Substitutions in a nanobody against an Acidobacteriota SHSP domain-containing protein

The target was an SHSP domain-containing protein from Acidobacteriota, possibly a single domain of it.

Target sequence: MEQKKGTPASEAAASVERVTEPKATIKIEGQEFELDAALAQEDKTLKVVLQPHFASVENANITREVKEGKLTVTIVKRAQHKGAR

Starting nanobody: QVQLVESGGGLVQAGGSLRLSCAASGRTSDIKIIGWFRQAPGKEREIVGAILLSIGLTYYADSVRGRVTISRDYAQNTVYLQMNSLKPEDTAVYYCAAALDSPGSHNPNEAAYVYWGQGTQVTVSS

This is the structural model for those sequences.
């Protein structure tokens, strides 16, 4: 699923969207980890680095929140059996 | 074969800091995860944190989160545990351990770690 909407009102989040902390929190499979923020800011990069270790990331919903300069990435796999559709 | 040697333990006052080192030797290219564990007198050994060496992904137990940091030095095959704001309950023998398989091994489960150091004592006085 891809979000392709325009974002004319995204300024409401701009005050907290800057990532200033060097580490990001990664929430995946019910656990929390830390990873260099540079690796966590884009889905393509994040999936490349995590996929060998967390196969569930391939079809996961990935959401991001930045609060006080700290990036948090939440990765929730869809509840289904192996074998993507 | 892999050998792990901890160093840097000692006596420190509450509120102080220590940095422990875990030097790895032998077939270190097979190591996927380095974990730090501790065992206080009369208690079960527990994970402190771990690092997935390939990408630097780190995990910390809730009891130490925010007070410890795991880092590494590629050139020396050494992983560090920086401990700050130490408390008397942090008194324990600290071990580093290595896991050779990553899928289940980024889980903090002690059973995944097949090589262990002999431990270094950390004592935090009030």

The site on the target combined a strand from Gln31 to Leu35, helical residues Val49 and Leu50, and a loop carrying His53 and Phe54. At the start, the binder's CDR2 supplied most of the contacts, joined by framework Tyr60 and CDR3 His106. Numbering is sequential along each chain and follows no antibody scheme.

All structures and outcomes here were computed, and none was measured in the lab. Each trial made one substitution in the incumbent, meaning the best design up to that point.

1. Against the target, P103T made for a better predicted binder. Pro103 in CDR3 had no stable contact with the target, and threonine only grazed target His53. So faint a contact hardly explains the gain, though removing proline's rigid ring may have let the loop settle more favorably. P103T was carried forward.

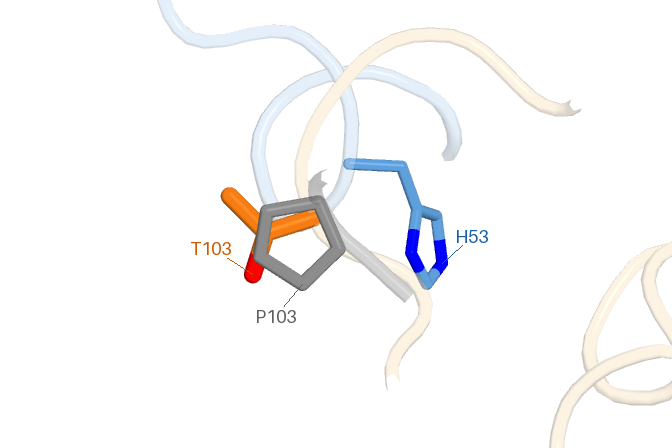
P103T near target His53, with the old side chain in gray, the new one in orange and the target in blue. Dashes in these pictures mark polar contacts in a single prediction; the text follows the consensus of the predictions, so the two can differ.

2. With L57F, the binder was predicted to bind far less tightly. Leu57 in CDR2 had nestled against a hydrophobic cluster of target Phe33, Leu35 and Phe54, whereas the variant could not be placed reliably on the target. Phenylalanine is also hydrophobic, so its size or shape was probably at fault. Leu57 stayed.

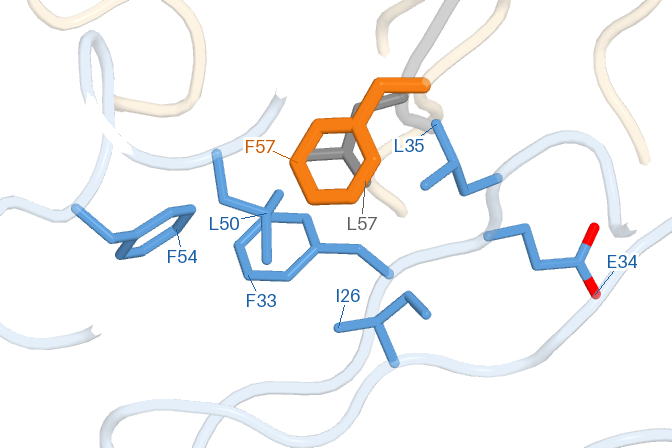
L57F with target Phe33, Leu35, Phe54 and their neighbors.

3. A quick read on L57V: it seemed to hurt modelled binding badly. Leucine's contacts with target Phe33, Leu35 and Phe54 gave way to an uncertain binding mode. Valine is shorter and branches next to the backbone, so it may have been unable to reach across the cluster. It was dropped.

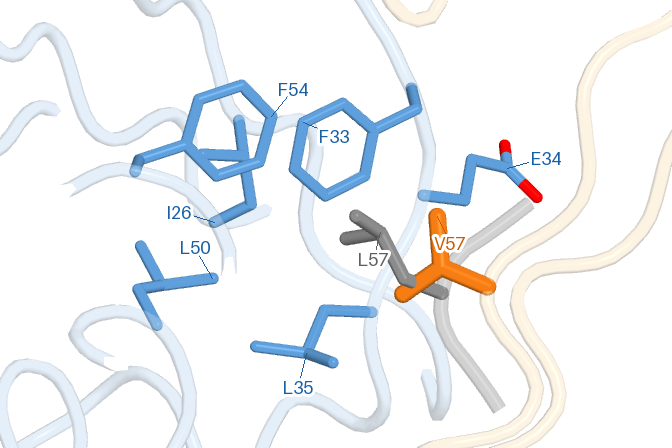
L57V among target residues including Phe33, Leu35 and Phe54.

4. After L57Y, the binder was expected to hold the target far more loosely than the incumbent did. Again, no dependable arrangement of the complex emerged. A rigid ring with a polar hydroxyl presumably fitted poorly where leucine had met target Phe33, Leu35 and Phe54, and the incumbent stood.

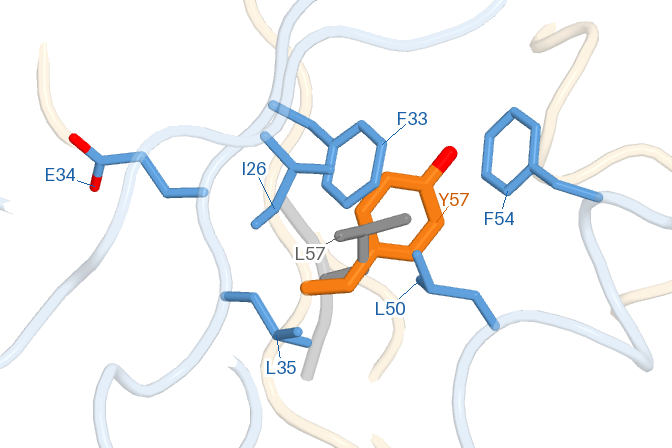
L57Y shown with target Ile26, Phe33, Glu34, Leu35, Leu50 and Phe54.

5. The S105Y variant's computed affinity was far lower than the incumbent's. Ser105 in CDR3 had brushed target Phe33 and Phe54, while tyrosine lay against Phe33 alone. A new aromatic contact looks attractive, but making room for the ring may have disturbed the surrounding fit. Serine was retained.

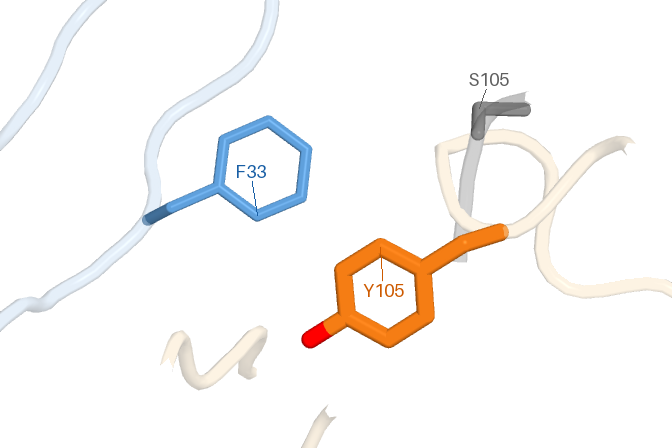
S105Y beside target Phe33, with the old binder laid onto the new pose.

6. S102R versus the incumbent: the variant was predicted to bind more weakly. Ser102 in CDR3 had hydrogen-bonded to target His53, and arginine bonded to that residue's backbone. Since a bond remained, the contacts leave the loss partly unexplained. The long, charged side chain perhaps suited this spot less well, and it was not kept.

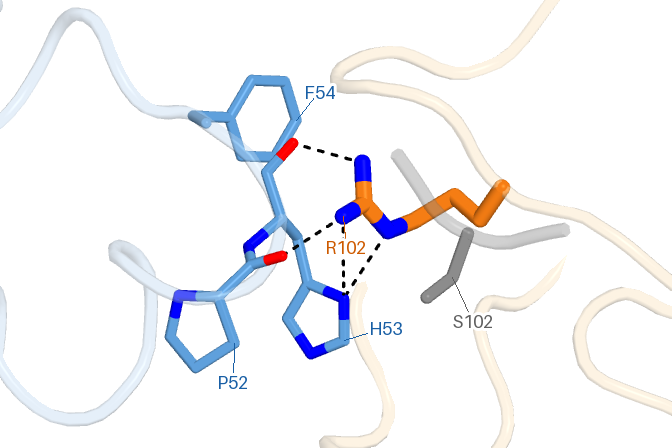
S102R with target Pro52, His53 and Phe54.

7. N107L made for a better binder in the prediction. Asn107 in CDR3 had only skimmed target Gln31, but leucine rested against target Phe33. Elsewhere, binder Ile55 gained contact with target His53. Covering more of the Phe33 ring with a nonpolar side chain is a plausible source of the gain. The incumbent became P103T+N107L.

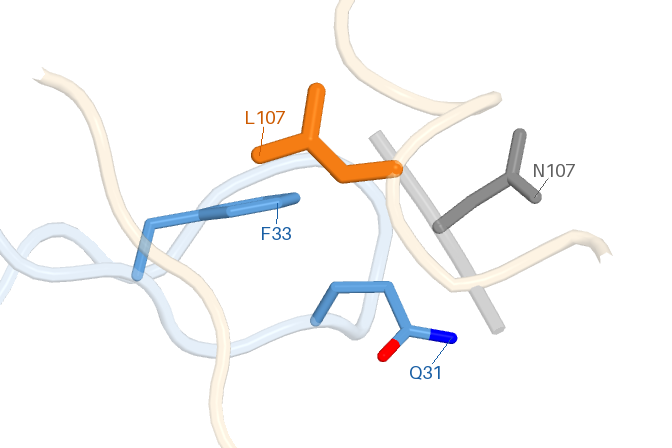
N107L with target Gln31 and Phe33.

8. With G104D, the modelled binder appeared to bind less tightly. The main-chain hydrogen bond between this CDR3 position and target His53 survived, but binder Ile55 lost its contact with His53. Glycine permits close approaches and unusual backbone angles, so adding a charged side chain may have shifted the loop. Gly104 stayed.

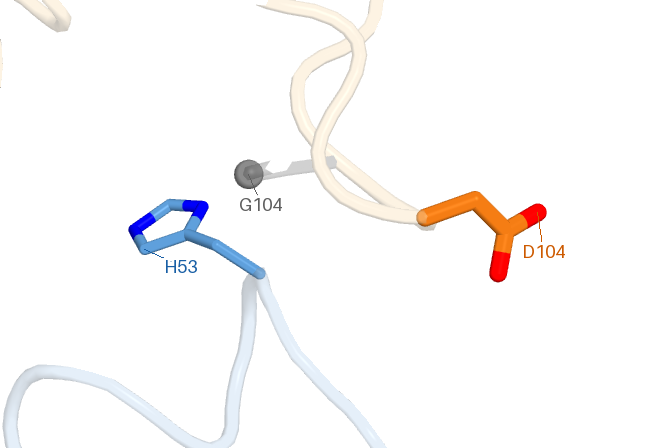
G104D near target His53, with the old binder superimposed on the new pose.

9. In brief, Y59F seemed neutral for predicted binding. Both rings at this CDR2 position leaned on target Phe33, which suggests that the tyrosine hydroxyl contributed little. The incumbent kept Tyr59.

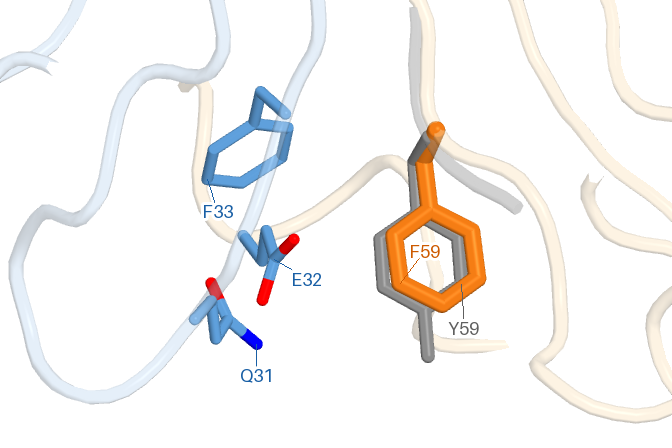
Y59F alongside target Gln31, Glu32 and Phe33.

10. After G56S, the binder was expected to hold on about as tightly as the incumbent did. Gly56 in CDR2 had made glancing contact with target Glu34, and serine was similarly marginal against target Lys23 and Glu34. There seemed to be room for a small polar group but no firm partner for it. It was not adopted.

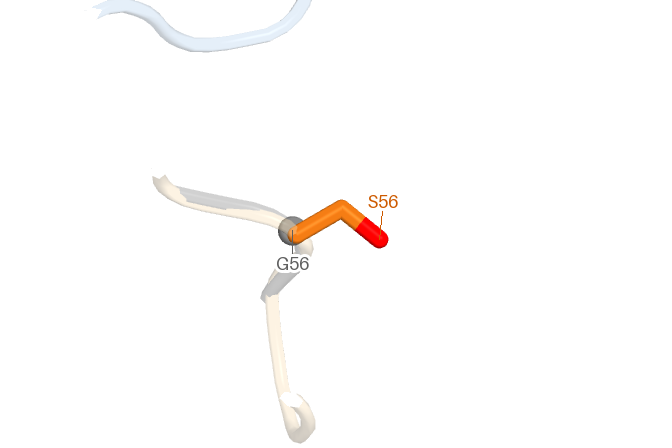
G56S, with no target residue close enough to be drawn.

11. The Y59I variant's predicted affinity was about the same as the incumbent's. Isoleucine preserved tyrosine's contact with target Phe33 and also lay along target Gln31 and Glu32, while binder Ile55 lost touch with target His53. These changes may have cancelled out, or each may have mattered little. Tyrosine remained, although its ring appeared dispensable.

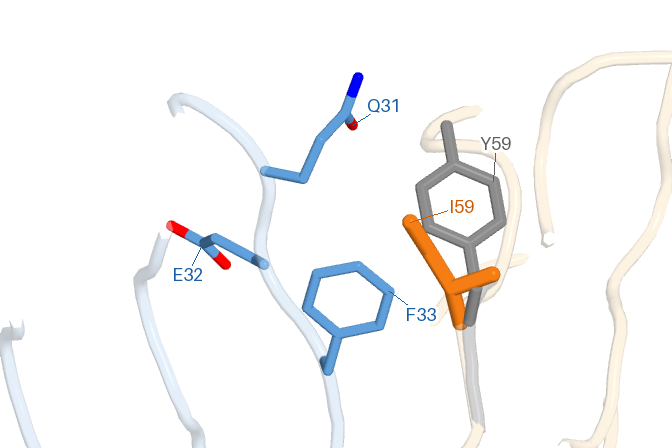
Y59I with target Gln31, Glu32 and Phe33.

12. T58K versus the incumbent: the two were computed to bind about equally. Lysine at this CDR2 position kept threonine's backbone-to-backbone hydrogen bond with target Glu34, but put a positive charge near target Lys23. Flexible lysines in water can ease such repulsion, which might explain the tolerance. Thr58 stayed.

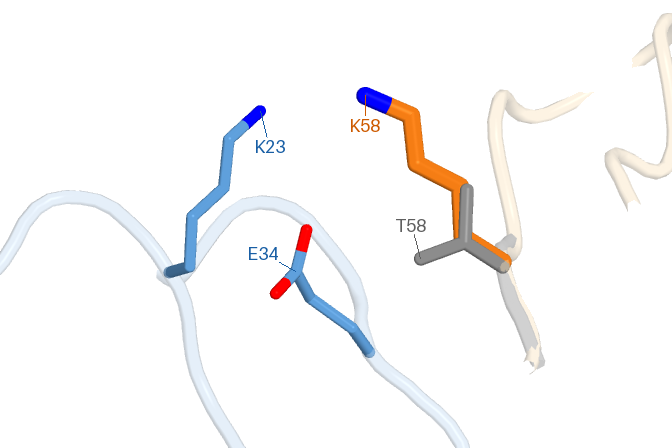
T58K with target Lys23 and Glu34.

13. Against the target, L57N made for a far worse predicted binder. Where leucine had engaged target Phe33, Leu35 and Phe54, asparagine met only Leu35. It is close to leucine in size, but its polar amide is a poor partner for a greasy surface. Taken with the earlier substitutions here, this implied a need for both leucine's shape and its hydrophobicity. The variant was discarded.

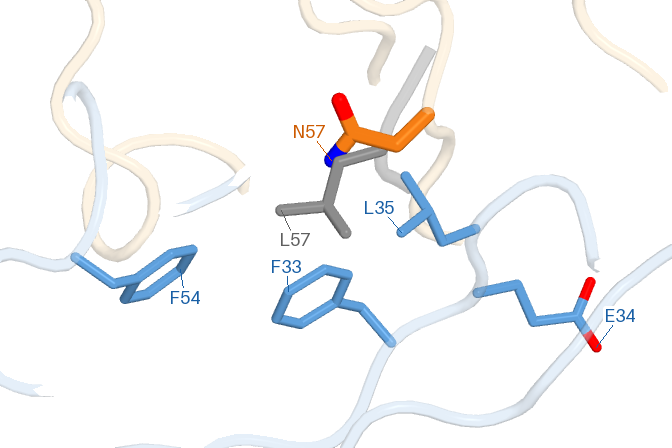
L57N with target Phe33, Glu34, Leu35 and Phe54.

14. The short version on Y59T: it looked binding-neutral in the model. Threonine still touched target Phe33, as tyrosine had, and added a hydrogen bond to the backbone of target Glu32. That bond may simply have replaced one to water, leaving little net benefit. The incumbent was unchanged.

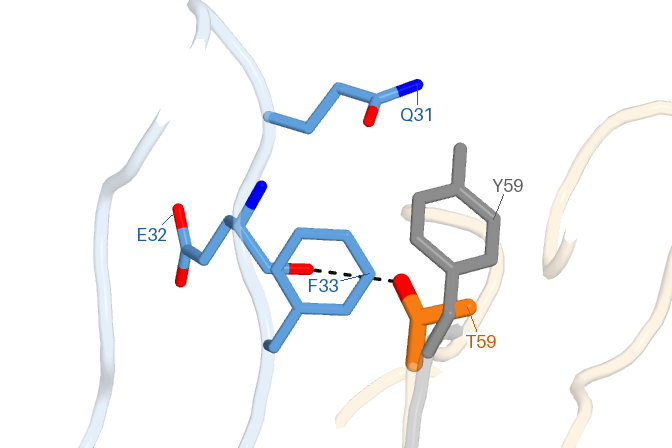
Y59T next to target Gln31, Glu32 and Phe33.

15. With T58W, the binder was predicted to bind about as tightly as before. The main-chain bond to target Glu34 persisted, and the indole added contact with target Lys23 and Glu34. Threonine, lysine and tryptophan fared alike, so this position probably contributed mainly through its backbone. Tryptophan was not carried forward.

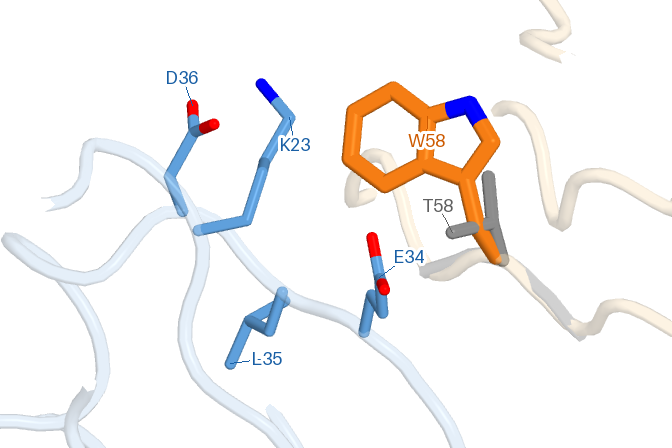
T58W with target Lys23, Glu34, Leu35 and Asp36.

16. After S54T, the binder's modelled grip roughly matched the incumbent's. Serine and threonine at this CDR2 position both hydrogen-bonded to target His53, and the extra methyl group apparently neither helped nor interfered. Ser54 was retained.

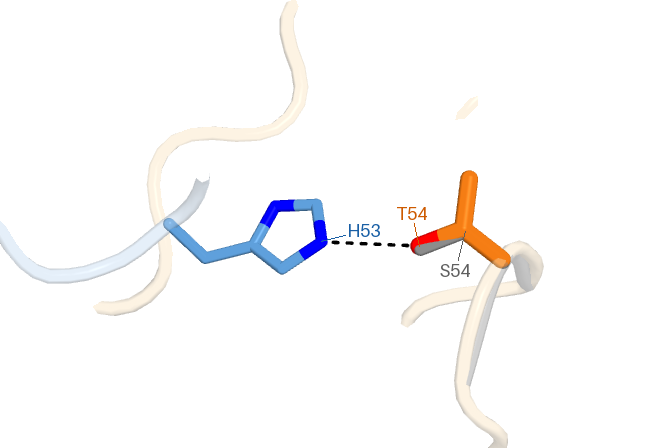
S54T beside target His53.

17. The S54N variant's expected affinity was essentially that of the incumbent. Asparagine maintained the hydrogen bond to target His53, suggesting that a compact amide could serve as well as a hydroxyl. The incumbent stood.

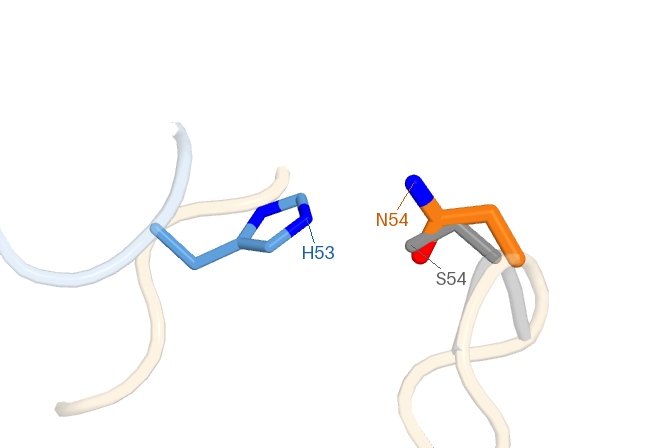
S54N beside target His53.

The best design overall was P103T+N107L. It was predicted to bind far better than the starting nanobody, and its interface was modelled with confidence.

Final sequence: QVQLVESGGGLVQAGGSLRLSCAASGRTSDIKIIGWFRQAPGKEREIVGAILLSIGLTYYADSVRGRVTISRDYAQNTVYLQMNSLKPEDTAVYYCAAALDSTGSHLPNEAAYVYWGQGTQVTVSS

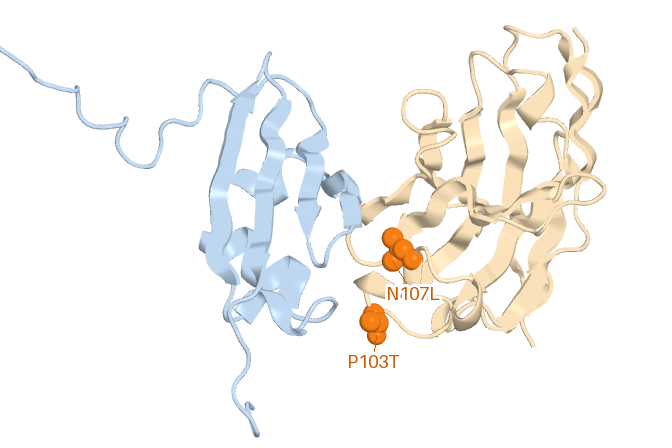
The whole final complex, with the target in pale blue, the binder in pale orange and the side chains changed by P103T+N107L as orange spheres.

For this target, the predictions favored well-fitted aliphatic side chains over the patch formed by its Phe33, Leu35 and Phe54. Binder Leu57 was central, since aromatic, shorter and polar replacements all fared far worse. Leu107 added cover on target Phe33, and binder Ile55 lay against target Leu35, Val49 and His53. Binder position 59 was forgiving, with tyrosine, phenylalanine, isoleucine and threonine all reaching Phe33.

Around target His53, the predictions favored compact hydrogen-bonding partners alongside the contact from binder Leu52. That meant serine, threonine or asparagine at binder position 54, serine at 102, and glycine bonding through its backbone at 104. Threonine was preferred to proline at 103. The substitutions to avoid in this stretch of CDR3 were the bulky or charged ones: S102R, G104D and S105Y.

Along the target strand, the favored design paired the backbone of binder position 58 with target Glu34 and rested binder Tyr60 against the same residue. Extra contacts from binder positions 56, 58 and 59 brought no predicted gain, so a new contact alone was a poor guide to a better design.